# Nanobody design review: TfoX N-terminal domain-containing protein

The target was a TfoX N-terminal domain-containing protein from Hyphomicrobiales.

Target sequence: MLSQGELDDLFCAFGPVRTRPMFGGGGLYADGLMFAIDVDDCIFLKADSSLAEELERRGCRRFAYLARGREVKLNFWSVPEDALDAPEEMARLAHAALAYARSVAEQKARSGKARSSRPHKPPR

Starting nanobody, numbered sequentially along the chain: QVQLVESGGGLVQAGGSLRLSCAASGYDIDYYGMGWYRQAPGKERELVAGISPTGSSTYYADSVKGRFTISRDNAKNTVYLQMNSLKPEDTAVYYCAAAKIDDPENPYWGQGTQVTVSS

This is the structural model for those sequences.
Amino acid sequence: MLSQGELDDLFCAFGPVRTRPMFGGGGLYADGLMFAIDVDDCIFLKADSSLAEELERRGCRRFAYLARGREVKLNFWSVPEDALDAPEEMARLAHAALAYARSVAEQKARSGKARSSRPHKPPR
Amino acid sequence: QVQLVESGGGLVQAGGSLRLSCAASGYDIDYYGMGWYRQAPGKERELVAGISPTGSSTYYADSVKGRFTISRDNAKNTVYLQMNSLKPEDTAVYYCAAAKIDDPENPYWGQGTQVTVSS
């Protein structure tokens, strides 16, 4: 996982980013929403179809893994290399990812679907 | 429905070892990130170790690095925590958890297994 100092540098034009450890990597949060993941020090942005199409054209890769011989593809795409040292471009991409994360959260709330489960209270 | 059942907890002397197991049913853990959390009395629950769905990436809390090893056997639908060089500070209830990578805030939890390390 990238250090907080490295994240602060990468996202300096975007704003404060908090990291939370997750299973095998880290979640990157802004405004309480996970907009990116950090897997093996590689950042993948949460991407709707529009952002995904842009990142694909720029040679970025979609996060994927094999499960039971099938490729499982997630809606997370790697950050383009030229954004790693271009804070305003990183901010533009991060804002697009955050906007998508927000829209997904709002759609869940409007659909009225009960969550499949709430996180259990911590066992005593 | 996903069910997670931990086993292998117990009483051990400081410097000793334990191996925890977490058997899953109802879903294939191949599609889930898996983790071990612990909670000591009066403390917040903390993620101790995590492992990606394929096992290609792992996470360890600083307090356990070099002493604990998470592993998974997807064919047996089971996750393990090997705990070596145990310290009294490792005393806690240990919980297995499973979550999808894109929804880490909504894990499934096991019931927990007590680990007690005597000085």
């Amino acid at each position: 996982m990238l250090s907080q100092g490295e994240l602060d540098d990468l996202f300096c034009a975007f704003g404060p980013v908090r990291t939370r450890p997750m299973f095998g990597g880290g979640g990157l949060y802004a405004d309480g929403l996970m907009f990116a993941i950090d897997v093996d020090d590689c950042i993948f942005l949460k991407a709707d179809s529009s952002l995904a199409e842009e990142l694909e054209r720029r040679g970025c890769r979609r996060f994927a893994y094999l499960a039971r011989g099938r490729e499982v593809k997630l809606n997370f795409w790697s950050v383009p290399e030229d954004a790693l040292d271009a804070p305003e471009e990183m901010a533009r991409l991060a804002h697009a990812a955050l906007a998508y994360a927000r829209s997904v959260a709002e759609q869940k709330a409007r659909s009225g679907k009960a969550r499949s489960s709430r996180p259990h209270k911590p066992p005593r | 429905q996903v069910q997670l059942v931990e086993s292998g907890g117990g009483l051990v002397q400081a410097g000793g070892s334990l191996r925890l197991s977490c058997a899953a049913s109802g879903y294939d853990i191949d599609y889930y990130g898996m983790g071990w959390y612990r909670q000591a009395p009066g403390k917040e629950r903390e993620l101790v170790a995590g492992i990606s769905p394929t096992g290609s990436s792992t996470y360890y809390a600083d307090s356990v690095k070099g002493r604990f090893t998470i592993s998974r056997d997807n064919a047996k639908n089971t996750v393990y925590l090997q705990m070596n060089s145990l310290k009294p500070e490792d005393t806690a209830v240990y919980y297995c958890a499973a979550a999808k990578i894109d929804d880490p805030e909504n894990p499934y939890w096991g019931q927990g297994t007590q680990v007690t390390v005597s000085s």

All structures and binding effects described here were predicted by computation, and none was measured experimentally.

## 1. G33S

G33S, in CDR1, was predicted to destabilize the complex relative to the starting design. Serine packed against target Phe23, which glycine had only grazed, while binder Ile101 lost contact with target Met22. A polar hydroxyl may have been a poor addition beside these hydrophobic side chains.

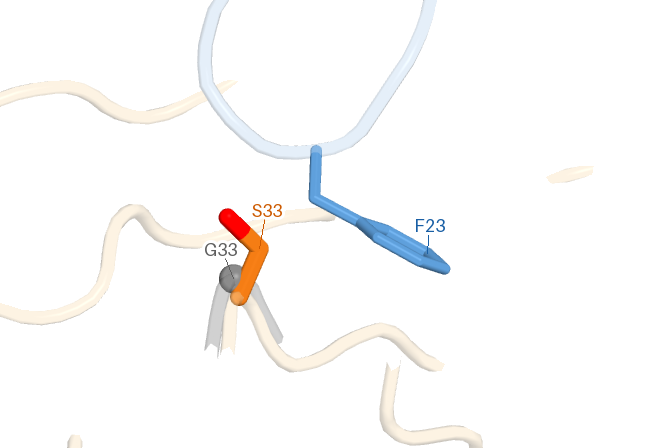
G33S beside target Phe23, with the old side chain gray, the new one orange and target residues blue. Only one of the repeated predictions is pictured each time, with dashes for its possible hydrogen bonds; only those that persist from model to model count as bonds in the text.

## 2. G35L/S57H

The G35L/S57H mutant was a better predicted binder and became the current lead. In CDR1, Leu35 packed against target Met22 and Phe23, plausibly filling space that glycine had left empty. In CDR2, His57 kept serine's contact with target Gly24 and its hydrogen bond to Asp40, and also packed against that aspartate. Neither edit could be credited alone.

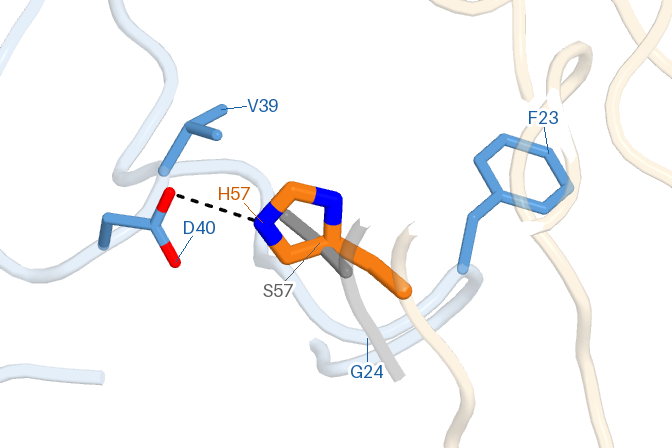
S57H with target Phe23, Gly24, Val39 and Asp40.

## 3. L35S/D102T

With L35S/D102T, the nanobody was predicted to bind more weakly than the current lead. Ser35 gave up leucine's packing on target Met22 and Phe23. In CDR3, Thr102 stayed against target Phe76 and added Leu74, but removed a negative charge. Lost hydrophobic packing was a likely cost, although either edit could have contributed.

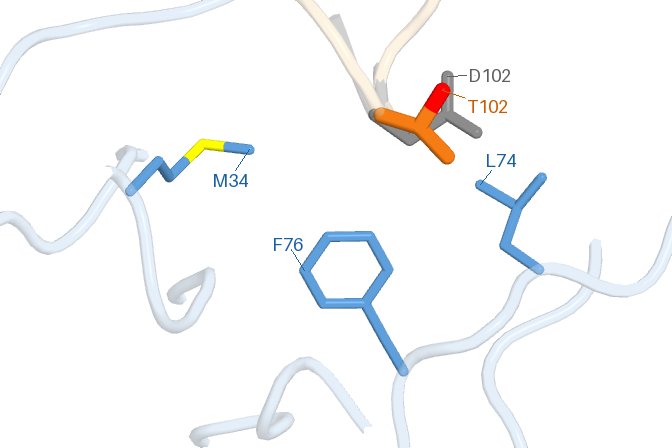
D102T with target Met34, Leu74 and Phe76.

## 4. S52V/Y59N

The CDR2 pair S52V/Y59N was predicted to destabilize the complex greatly. Val52, like serine, made only glancing contact. Asn59 hydrogen-bonded to the backbone of target Met22 and Phe23 and touched Gly24, but tyrosine's packing on target Pro21 was gone. Aromatic rings stack well on proline, and the new hydrogen bonds may not have repaid that loss, though valine could also have been responsible.

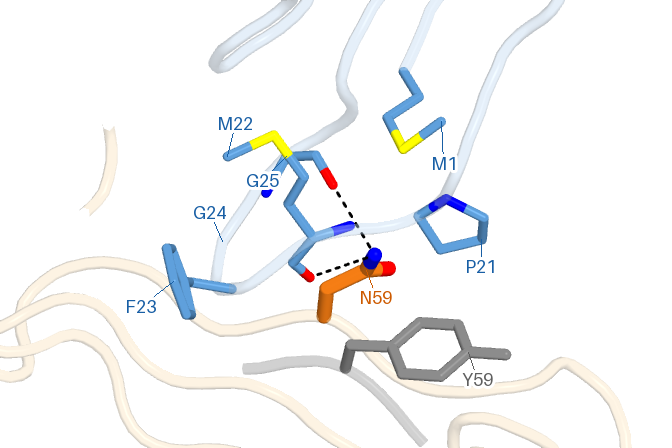
Y59N with target Met1 and Pro21 through Gly25.

## 5. K100Y

K100Y, in CDR3, gave a far poorer predicted binder. Lysine had only brushed target Phe23, and tyrosine added no more than marginal contact with target Lys121 and Pro122. The ring found no firm packing partner, but the contacts did not explain so large a penalty.

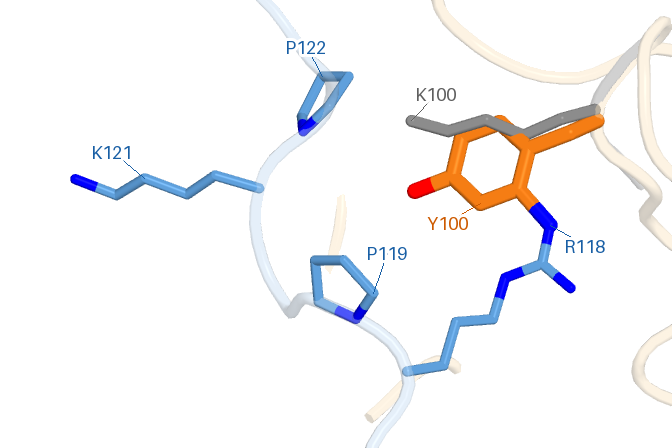
K100Y with target Arg118, Pro119, Lys121 and Pro122.

## 6. G50Y/Y108Q

The G50Y/Y108Q mutant was predicted to bind far more weakly, and it could not be placed reliably on the target. In the current lead, CDR2 Gly50 lay just beside target Met22 and Phe23, while CDR3 Tyr108 had no consistent target contact. A ring at position 50 may have crowded the interface, or losing binder Tyr108 may have unsettled CDR3.

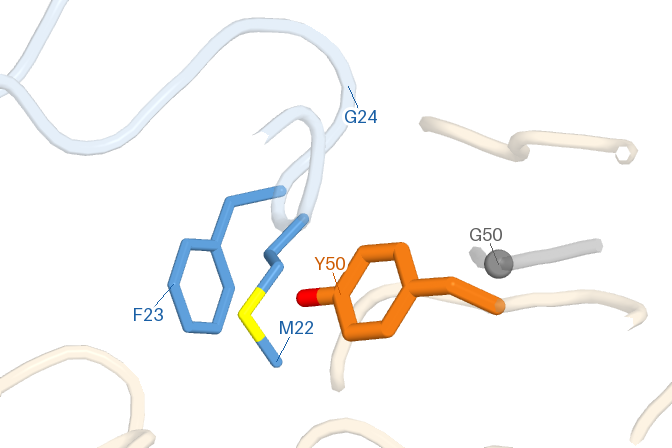
G50Y with target Met22, Phe23 and Gly24.

## 7. S52T/D102H

Combining S52T and D102H was predicted to destabilize the complex severely. Thr52 packed on target Phe23 more closely than serine had, and His102 stayed against target Phe76, but binder Ile101 lost target Phe63. Branching at position 52 or the loss of charge at 102 may have disturbed the loops.

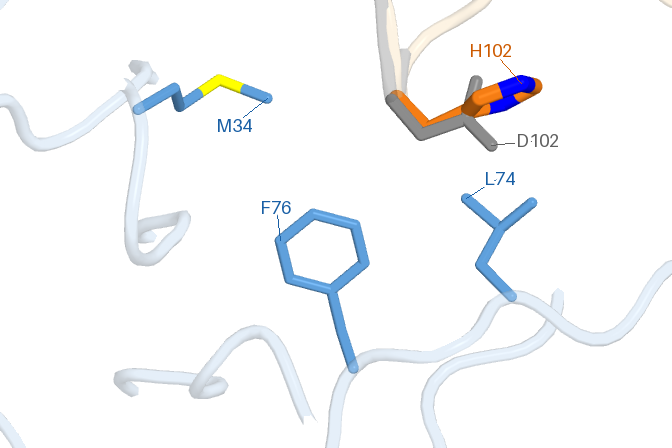
D102H with target Met34, Leu74 and Phe76.

## 8. L35V

On its own, L35V made a poorer predicted binder. Valine still packed on target Phe23 but no longer reached Met22, and a new backbone hydrogen bond between binder Ser52 and target Phe23 did not compensate. Together with the serine mutant, this suggested that position 35 needed leucine's reach as well as its hydrophobicity.

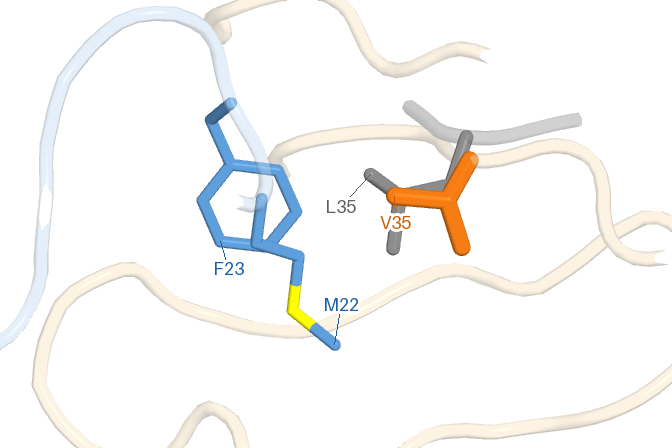
L35V with target Met22 and Phe23.

## 9. D102E

D102E was predicted to stabilize the complex and was carried forward into the current lead. Glutamate packed against target Phe76, as aspartate had, so no new contact explained the gain. Its extra methylene may have fitted the ring better while preserving the charge that threonine and histidine had removed.

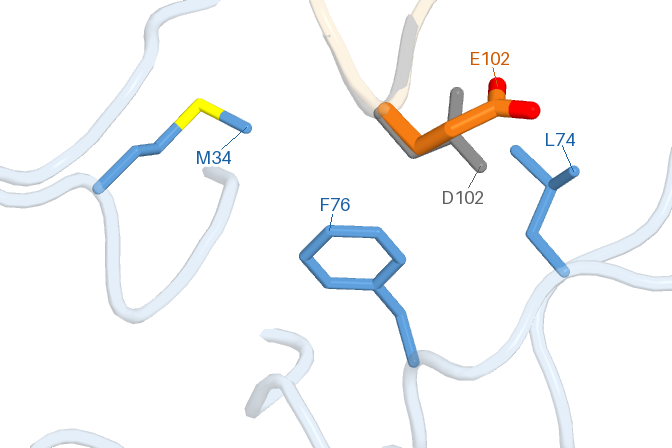
D102E with target Met34, Leu74 and Phe76.

## 10. D28P

Adding D28P in CDR1 gave a nanobody predicted to bind more tightly, which became the current lead. Proline kept the packing against target Arg68 but gave up aspartate's salt bridge to it. Elsewhere, binder Leu35's apparently borderline contact with target Met22 reappeared. Proline may have stiffened CDR1 in a useful shape, with binder Asp30 still supplying a charged partner for the arginine.

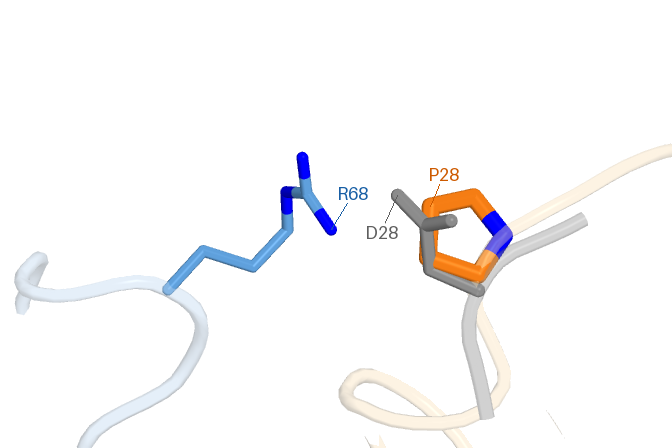
D28P beside target Arg68.

## 11. Y31M

Y31M, also in CDR1, was predicted to destabilize the complex. Methionine retained the backbone hydrogen bond to target Tyr65 and the packing on Val72, but lost tyrosine's contacts with Ala67 and Arg68. A broad ring probably covered this target surface better than a narrow, flexible chain.

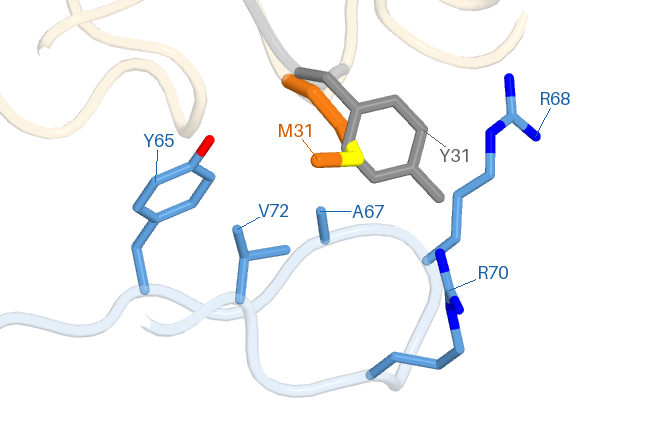
Y31M with target Tyr65, Ala67, Arg68, Arg70 and Val72.

## 12. E105F

The CDR3 mutant E105F was predicted to bind more weakly than the current lead. Glutamate had formed a salt bridge with target Arg20 and a hydrogen bond with Tyr29. Phenylalanine packed against both but could make neither polar interaction, suggesting that this site favored a carboxylate over bulk.

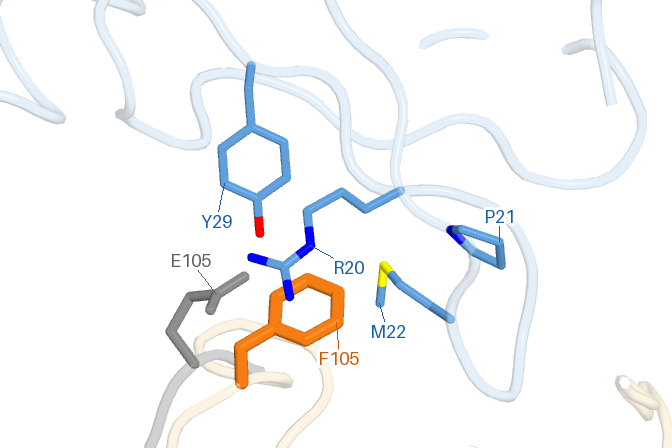
E105F with target Arg20, Pro21, Met22 and Tyr29.

## 13. N106G

N106G produced a much poorer predicted binder, with no dependable bound arrangement. Asn106 in CDR3 had made no persistent contact with the target, so the effect was probably indirect. Glycine may have loosened the loop that presented binder Pro104 and Glu105.

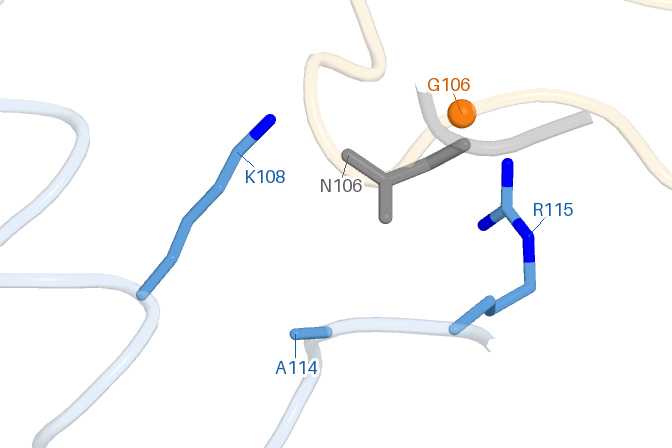
N106G laid onto the earlier design's pose, with target Lys108, Ala114 and Arg115.

## 14. P104R

Introducing P104R in CDR3 was predicted to destabilize the complex. Proline had packed on target Met22 and Met34. Arginine kept Met22 and hydrogen-bonded to the backbone of target Pro21, but lost Met34. A compact, rigid ring likely suited the two methionines better than a long, charged chain.

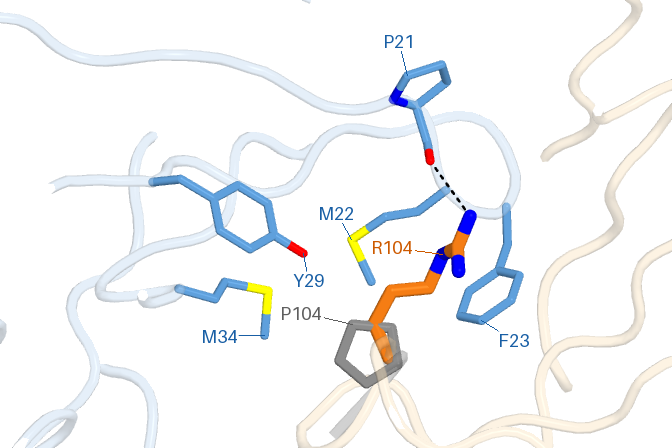
P104R with target Pro21, Met22, Phe23, Tyr29 and Met34.

## 15. I51L

The CDR2 mutant I51L was predicted to bind much more weakly. Both side chains were at most in slight contact with target Phe23, and binder Asp30 even gained interactions with target Ala67 and Arg68. The contacts did not account for the result. Position 51 usually faces into a nanobody's core, so its shape may have mattered for supporting CDR2.

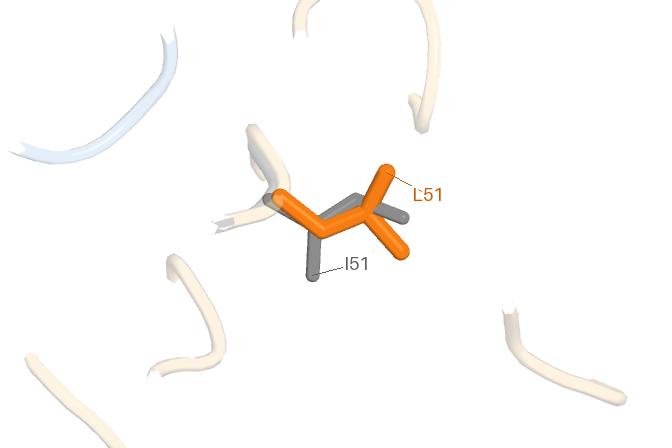
I51L, with no target residue close enough to be drawn.

## 16. I51W/S52T

I51W/S52T likewise gave a far poorer predicted binder. Trp51 remained marginal to target Phe23 and Thr52 packed against it, but the nanobody shifted on the target. Binder His57 lost target Asp40 and binder Ile101 lost target Phe63, while binder Glu102 gained a backbone hydrogen bond to target Lys46. Added bulk in CDR2 may have driven the shift, though the two edits were not separated.

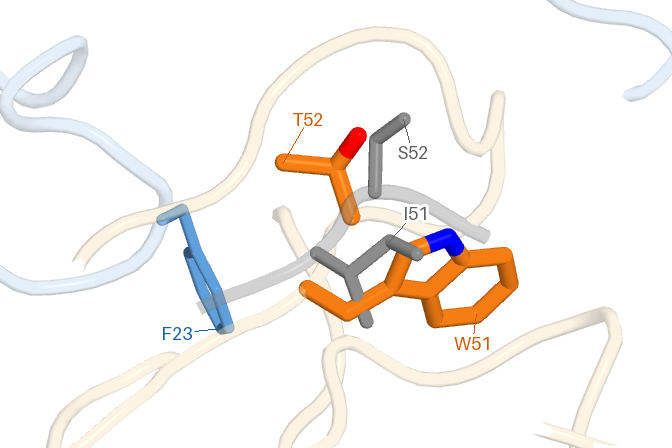
I51W/S52T beside target Phe23.

## 17. E105D

E105D left predicted binding essentially unchanged, and the current lead was retained. Aspartate preserved the salt bridge to target Arg20 and both the hydrogen bond and packing with Tyr29. Set against the phenylalanine mutant, this suggested that the acidic group mattered more than chain length here.

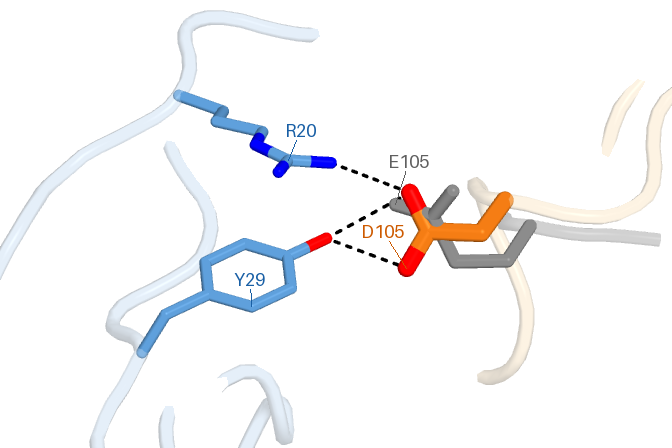
E105D with target Arg20 and Tyr29.

## 18. T54L/Y108E

The T54L/Y108E mutant was predicted to destabilize the complex sharply and yielded no trustworthy binding geometry. In the current lead, CDR2 Thr54 packed on target Tyr65, where leucine may have fitted poorly. Binder Tyr108 had no lasting target contact, yet both mutants replacing it lost a reliable pose. That hinted at a structural role, although each carried a second edit.

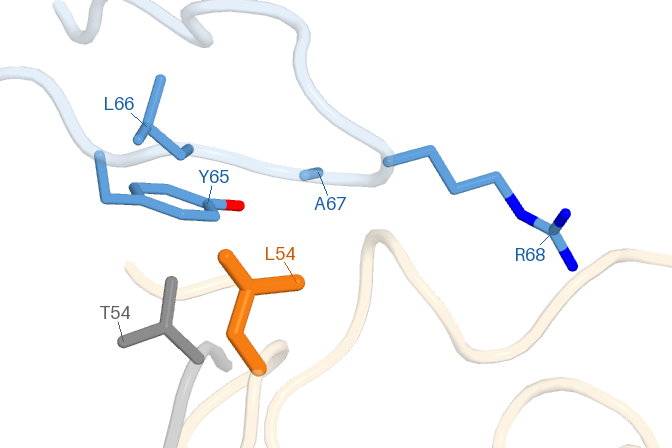
T54L with target Tyr65, Leu66, Ala67 and Arg68.

## What the predictions favored

The best design carried D28P/G35L/S57H/D102E. It was a far better predicted binder than the starting nanobody, and its interface was modelled with confidence.

Final sequence: QVQLVESGGGLVQAGGSLRLSCAASGYPIDYYGMLWYRQAPGKERELVAGISPTGSHTYYADSVKGRFTISRDNAKNTVYLQMNSLKPEDTAVYYCAAAKIEDPENPYWGQGTQVTVSS

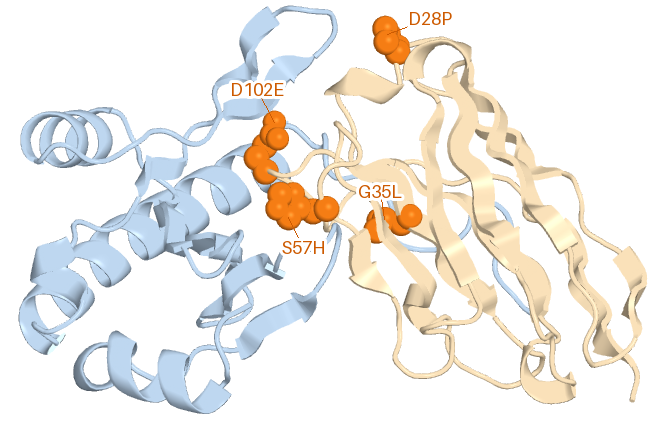
The final complex, with the target pale blue, the binder pale orange and side chains that differ from the start as orange spheres.

The predictions favored nonpolar packing around target Met22 and Phe23, supplied by binder Leu35, Ala99, Ile101 and Pro104, with leucine preferred over valine at 35. Binder Ile101 also reached target Phe63, Tyr65 and Leu74. Rings suited the neighboring surfaces: binder Tyr59 lay on target Pro21, Tyr31 covered target Ala67, Arg68 and Val72, and Pro28 sat against target Arg68.

Among polar contacts, the models favored an acid of either length at binder position 105, facing target Arg20 and Tyr29, and glutamate at 102, beside target Phe76. The best design also paired binder Asp30 with target Arg68, Asp103 with target Lys108 and His57 with target Asp40, although those pairings were not tested individually.

The predictions argued against serine at binder position 33, arginine at 104 and replacing Ile51, Lys100 or Asn106, even though those three made little direct contact. Edits at binder positions 50, 52, 54, 59 and 108 also accompanied large predicted losses, but only in double mutants, so their individual costs remained uncertain.